Mutational analysis of a nanobody designed against a response regulator receiver protein

The target was a response regulator receiver protein from Desulfococcus.

Target sequence: MVTIMTVGAAVSSGEFSDEIGARDAAKAVSVDSGGAALDMLLEKQVDLVIVDETLKDMSGLDLARQVAVKNPLAAVALVSPLSEEAFHETTEGLGLLAQLPPHPRRSDARVLLEKFARVVRMTERVGG

Starting nanobody, numbered sequentially along the chain: EVQLVESGGGLVQPGGSLRLSCAASGVTSSSNIMGWFRQAPGKGREFVATHTNINGVIRTNYADSVKGRFTISRDNAGNSVYLQMNSLRAEDTAVYYCLFIEFVGPYSYERYGYWGQGTQVTVSS

In silico complex, binder last:
Amino acid sequence: MVTIMTVGAAVSSGEFSDEIGARDAAKAVSVDSGGAALDMLLEKQVDLVIVDETLKDMSGLDLARQVAVKNPLAAVALVSPLSEEAFHETTEGLGLLAQLPPHPRRSDARVLLEKFARVVRMTERVGG
Amino acid sequence: EVQLVESGGGLVQPGGSLRLSCAASGVTSSSNIMGWFRQAPGKGREFVATHTNINGVIRTNYADSVKGRFTISRDNAGNSVYLQMNSLRAEDTAVYYCLFIEFVGPYSYERYGYWGQGTQVTVSS
């Protein structure tokens, strides 16, 4: 069971959100601010964080940076209108999973979920 | 498979210092994150410090509560990470866990995360 969190309006409603929520063996939760997202990450394991470009209290990029630092096991996708090259330069070193276009559609959710399924493996190892 | 060996915890007086070590073996990729998280009794595991090298971009990050007191460093030759902890306070008492995340495979985004067993740090007069 994986947990997917959407942060912000563009990724928390409409056909994009519907596709995320329809995924078998996944639980989707939505929050509407960067602060709420960070609070939830302290309380539960989240495997994928999907972040809108602009949030009520911070930019999506600012949230993505904080998640990469504070919750490095979580994969992050970020909505950005930048060209692929500019996005790569702006987010270099953060290890983000994917860029999403503004107003993401159902097909964008499918592509994201395919990337997530292929490239992210998480194992928590508890020693003695 | 990656294995982590942690050491360096112990009992120390307030204001004292400790150096934690974590050695990773079985590493297959140069793109990875190594770092330290801690868990005090009855609390969640919280971020302390990370050293990241993803596609050659190196970053170090610290929790606000430890900036200026703790220093994370890394052995270029051995995939070991260290946490020098100075000016220790009672609130630093916790089990400290090494975290290792490697990014592997032909897609560069296949990631695997590993936790160490934890080492106890106790700051008490």

All structures and effects on binding were computed, and none was measured experimentally.

1. The first nanobody variant was Thr52Asn/Ile101Asp. Thr52 in CDR2 had no steady target contact, whereas Ile101 in CDR3 lay against target Pro72 and Leu73. The variant ranked lower than the starting design. No reliable binding mode emerged, possibly because a carboxylate is costly to bury against two nonpolar side chains, although the mutations were not tested separately.

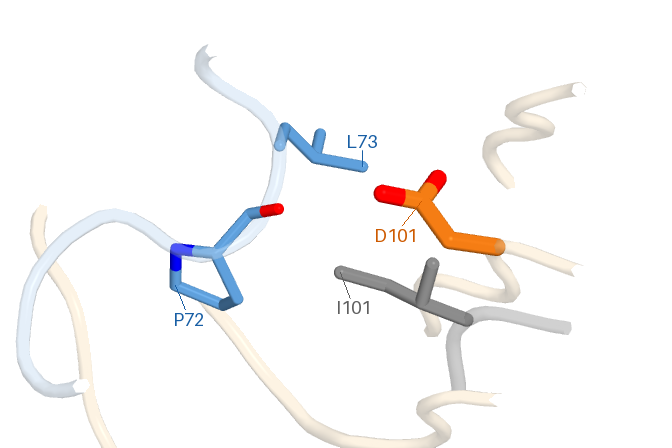
Ile101Asp beside target Pro72 and Leu73, with the old side chain in gray, the new one in orange and target residues in blue. Here and below, any dashes link polar atoms that lie close in one sampled model; the text goes by what most predictions agree on, which may be fewer bonds.

2. Tyr112Lys/Gly113Thr altered two CDR3 residues with marginal contacts: Tyr112 grazed target Arg121, and Gly113 grazed target Leu73, Arg121 and Thr123. The pair was predicted to be deleterious. The nanobody could not be placed with confidence, so repulsion between the new lysine and target Arg121 remained a conjecture.

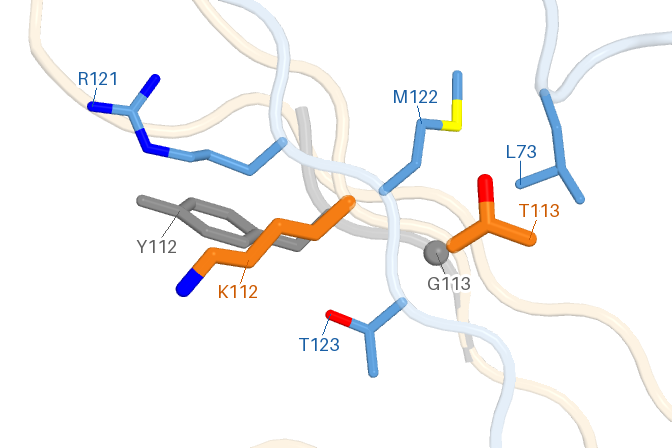
Tyr112Lys/Gly113Thr superposed on the earlier design's pose, near target Leu73, Arg121, Met122 and Thr123.

3. Leu99Ile/Ile101Phe changed two CDR3 side chains that met target Leu73, with Ile101 also covering target Pro72. The modelled interface deteriorated, and its geometry became uncertain. Both replacements were hydrophobic, which suggested that side-chain shape mattered at this patch as well as nonpolar character.

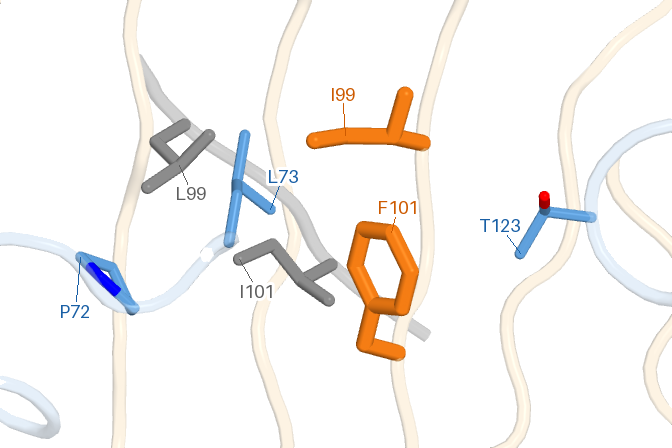
Leu99Ile/Ile101Phe with target Pro72, Leu73 and Thr123.

4. Tyr112Arg/Tyr114His replaced CDR3 tyrosines that brushed target Arg121 and Thr123, respectively. This variant ranked lower, leaving the starting design as the running best. No dependable contacts could be assigned. As in variant 2, a positive charge near target Arg121 may have been unfavorable.

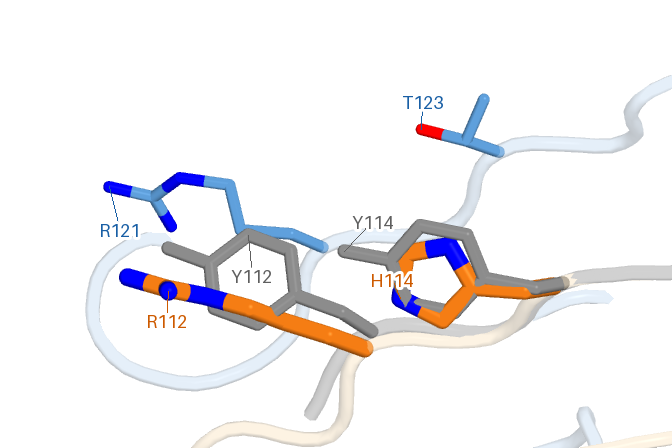
Tyr112Arg/Tyr114His overlaid on the earlier design's pose, beside target Arg121 and Thr123.

5. In Tyr109Asp/Gly113Ile, the CDR3 tyrosine had rested on target Leu97, and the glycine had only skimmed target Leu73 and nearby residues. The modelled interface improved greatly, and the variant became the running best. Asp109 formed a salt bridge with target Lys115, while Ile113 settled against target Leu73. In CDR2, Thr50, Asn55 and Arg59 gained contacts with target Pro72, Glu92 and Val69, respectively; nanobody Val57 lost target Glu92, and nanobody Ile101 lost target Leu73. Charge pairing and added hydrophobic burial were both plausible causes, but their contributions could not be separated.

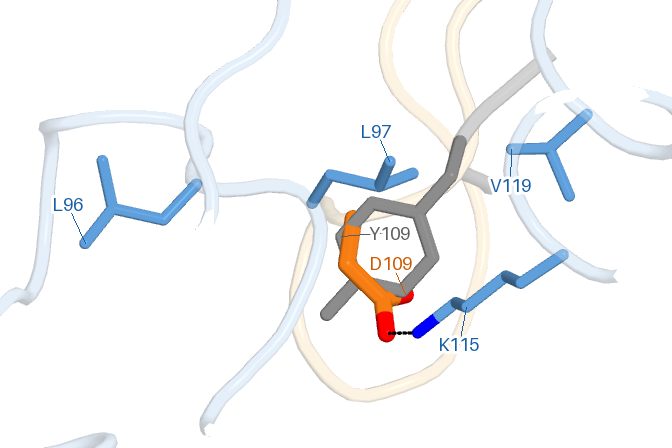
Tyr109Asp among target Leu96, Leu97, Lys115 and Val119.

6. Ile54Gln/Ile113Met replaced a CDR2 isoleucine lying over target Gly93 and Gly95 and the CDR3 isoleucine on target Leu73. The combination was predicted to be strongly deleterious and gave no well-defined complex. Glutamine and methionine are more flexible than isoleucine, and either may have fitted these loop surfaces less snugly.

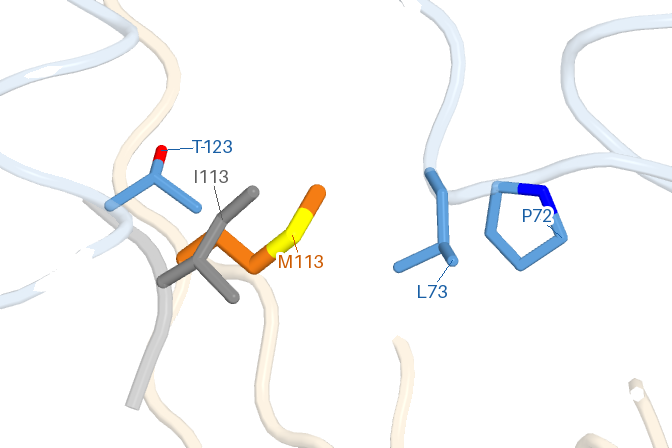
Ile113Met near target Pro72, Leu73 and Thr123.

7. Val57Asn/Ser108Asn involved a CDR2 valine against target Gly93 and a CDR3 serine at the fringe of target Gly95 and Leu96. The variant ranked higher, and both mutations were carried forward in the running best. Each asparagine kept its predecessor's contacts. Nearby, nanobody Asn55 exchanged packing against target Glu92 for a hydrogen bond, and nanobody Ile54 lost target Gly95. The benefit may therefore have been indirect, through an adjustment of CDR2.

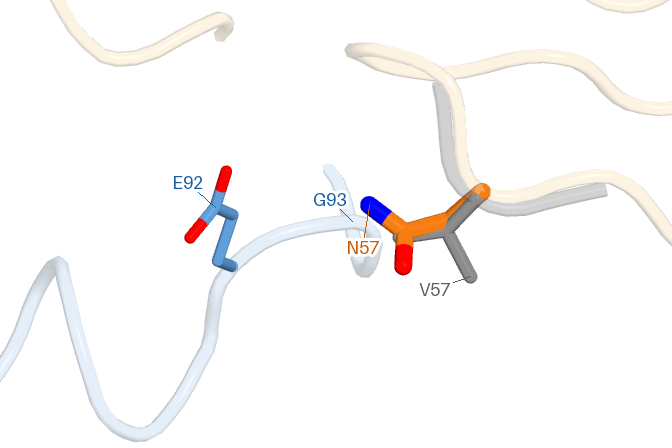
Val57Asn alongside target Glu92 and Gly93.

8. Arg111Tyr/Tyr112Ser changed adjacent CDR3 residues. Arg111 had hydrogen-bonded to the backbone of target Pro72, Ala74 and Gly95 and leaned on Ala75; Tyr112 by now lay against target Met122. The variant ranked far lower, with no trustworthy placement. Tyrosine cannot reproduce the multiple hydrogen bonds of a guanidinium group, a likely cost, and serine was probably too short to cover the methionine.

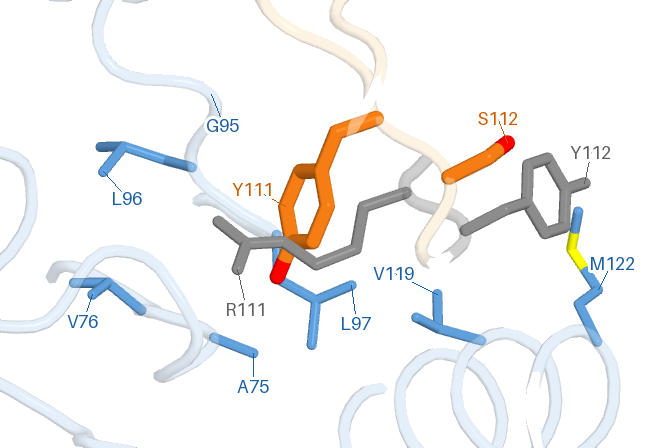
Arg111Tyr/Tyr112Ser with surrounding target residues, including Ala75, Gly95, Val119 and Met122.

9. Leu99Thr/Phe103Tyr affected CDR3 residues that contacted target Leu73 and Gly95, respectively. The modelled interface deteriorated sharply, and the bound orientation was unresolved. Each mutation added a hydroxyl to a nonpolar contact residue, which may have incurred a desolvation penalty; threonine also offered less reach than leucine.

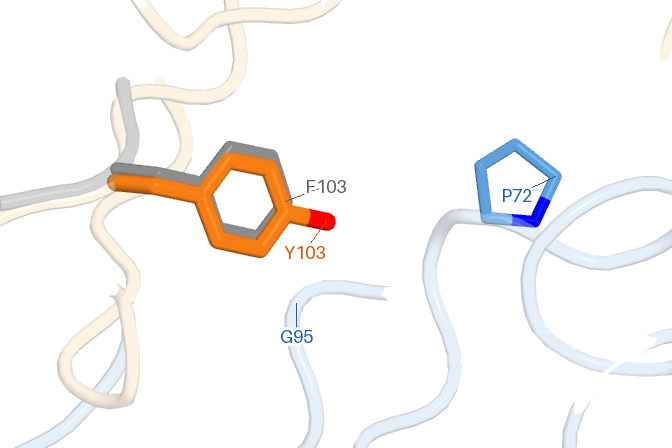
Phe103Tyr next to target Pro72 and Gly95.

10. Arg59Phe/Asp109Asn substituted two charged residues. Arg59 in CDR2 had lain along target Val69 and hydrogen-bonded to the Gly93 backbone, while Asp109 had touched target Leu97 and paired with Lys115. A strongly deleterious effect was predicted. Phe59 met target Ala68 and Val69 without the hydrogen bond, and Asn109 only grazed target His88, Leu96 and Leu97, with no salt bridge. Nanobody Arg111 also lost its bond to target Gly95. The aromatic packing apparently could not compensate for these polar interactions.

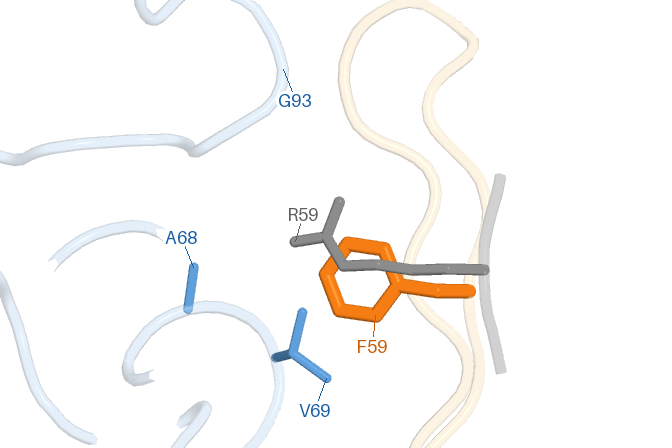
Arg59Phe with target Ala68, Val69 and Gly93.

11. In Ile54Ser/Asn108Tyr, the CDR2 isoleucine had covered target Gly93, and the CDR3 asparagine had lightly contacted target Gly95 and Leu96. The variant ranked far lower than the running best and yielded no reliable complex. Reduced cover of the glycine or crowding by the tyrosine could have been responsible.

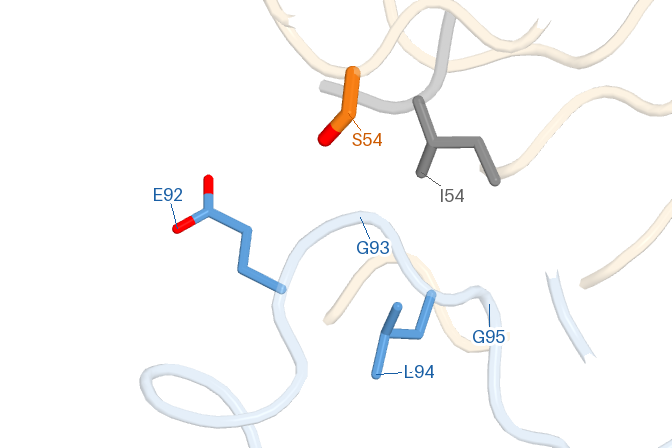
Ile54Ser beside target Glu92, Gly93, Leu94 and Gly95.

12. Arg59Trp/Ile113Thr exchanged the arginine spanning target Val69 and Gly93 and the isoleucine on target Leu73. A large deterioration of the modelled interface followed. Trp59 kept the valine contact but made no bond to the glycine, and Thr113 merely brushed target Leu73 and Thr123. Nanobody Asn57 lost target Gly93, and Arg111 lost its bond to target Gly95. Missing backbone bonds and a smaller nonpolar surface probably both contributed.

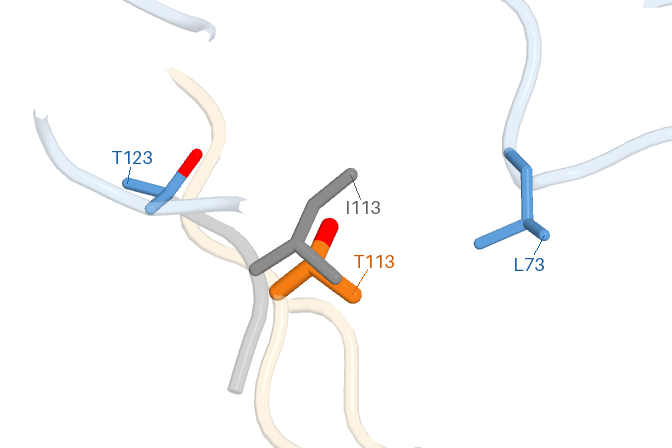
Ile113Thr near target Leu73 and Thr123.

13. Asn108Met/Ile113Val altered the asparagine bordering target Gly95 and Leu96, together with the isoleucine against target Leu73. These mutations were predicted to be highly deleterious. Met108 remained peripheral, while Val113 made only glancing contacts with target Leu73, Thr123, Glu124 and Arg125. Nanobody Arg111 again lost its bond to target Gly95. Valine, one carbon smaller, may have been too short to pack well, though an effect of Met108 was not excluded.

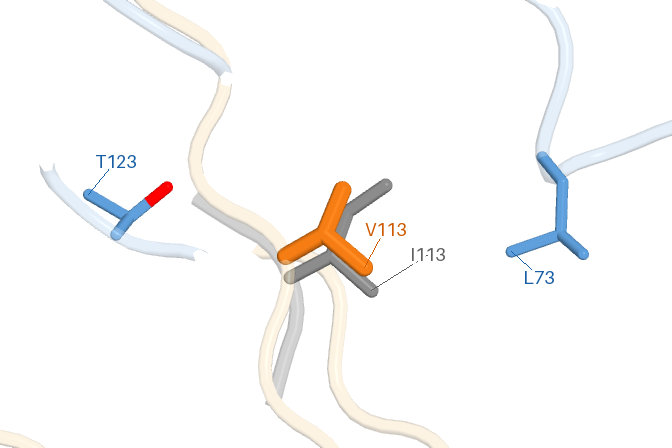
Ile113Val with target Leu73 and Thr123.

14. Arg111Asn/Ile113Met replaced the arginine bonded to the backbone of target Pro72, Ala74 and Gly95, and the isoleucine beside target Leu73. The variant ranked much lower, and its position on the target was uncertain. Asparagine can donate hydrogen bonds but probably lacked the length to bridge the two target loops. Met113, also present in variant 6, may have added to the cost.

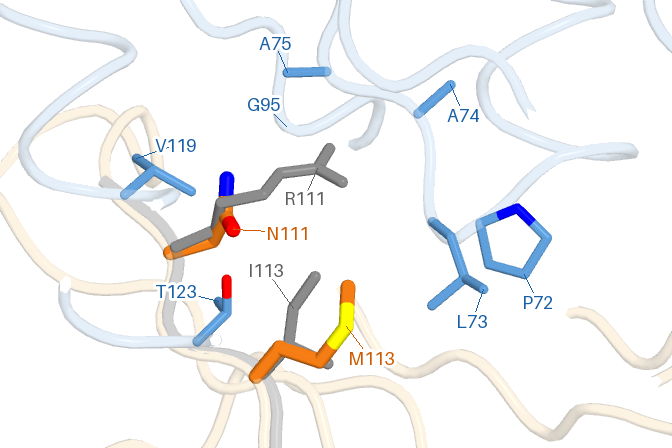
Arg111Asn/Ile113Met superposed on the earlier design's pose, with target residues including Pro72, Leu73, Ala74 and Gly95.

15. Ile54Leu/Ile113Leu converted the isoleucines on target Gly93 and Leu73 to their isomer. The change was predicted to be deleterious and was not retained. Both contacts persisted; Leu54 additionally reached target Leu94, and Leu113 reached target Met122 and formed a main-chain hydrogen bond with target Arg121. Nanobody Asp109 gained packing against target Lys115, but nanobody Asn55 lost its hydrogen bond to target Glu92. That loss may have mattered, but the contacts did not clearly explain the result.

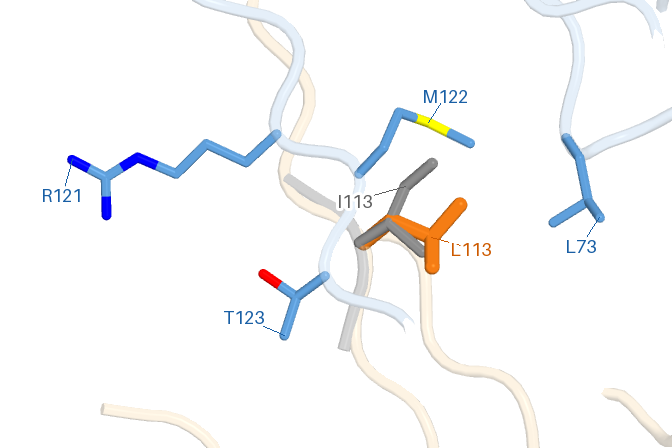
Ile113Leu beside target Leu73, Arg121, Met122 and Thr123.

The best design overall was variant 7, which carried Val57Asn/Ser108Asn/Tyr109Asp/Gly113Ile. It ranked far higher than the starting nanobody, and its interface was predicted with moderate confidence.

Final sequence: EVQLVESGGGLVQPGGSLRLSCAASGVTSSSNIMGWFRQAPGKGREFVATHTNINGNIRTNYADSVKGRFTISRDNAGNSVYLQMNSLRAEDTAVYYCLFIEFVGPYNDERYIYWGQGTQVTVSS

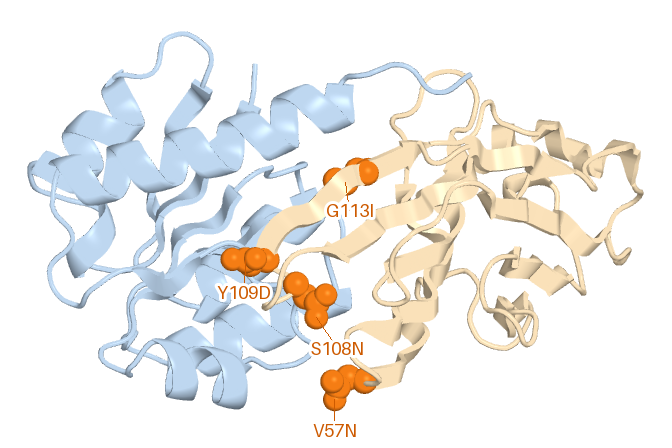
The final complex, with the target in pale blue, the nanobody in pale orange and side chains differing from the start as orange spheres.

The predictions favored a nonpolar surface around target Pro72 and Leu73. Nanobody Ile33, Phe37, Thr50 and Ile101 surrounded the proline, and Phe37, Leu99, Ile113 and Trp115 surrounded the leucine. Nanobody Ile54 and Phe103 covered target Gly93 and Gly95, while Tyr107 and Tyr112 met target His88 and Met122. Around this packing, the preferred polar groups were long hydrogen-bond donors directed at the target backbone (Arg59 and Arg111), a carboxylate facing target Lys115 (Asp109) and an amide bonded to target Glu92 (Asn55).

The predictions disfavored replacing either arginine, neutralizing Asp109, adding polarity at nanobody positions 54, 99, 101 or 103, and placing a positive charge at 112. At position 113, every variant that exchanged isoleucine for a smaller, more flexible or differently branched residue ranked lower, even when contacts were added. Because all mutations were made in pairs, these preferences for individual positions remain inferences.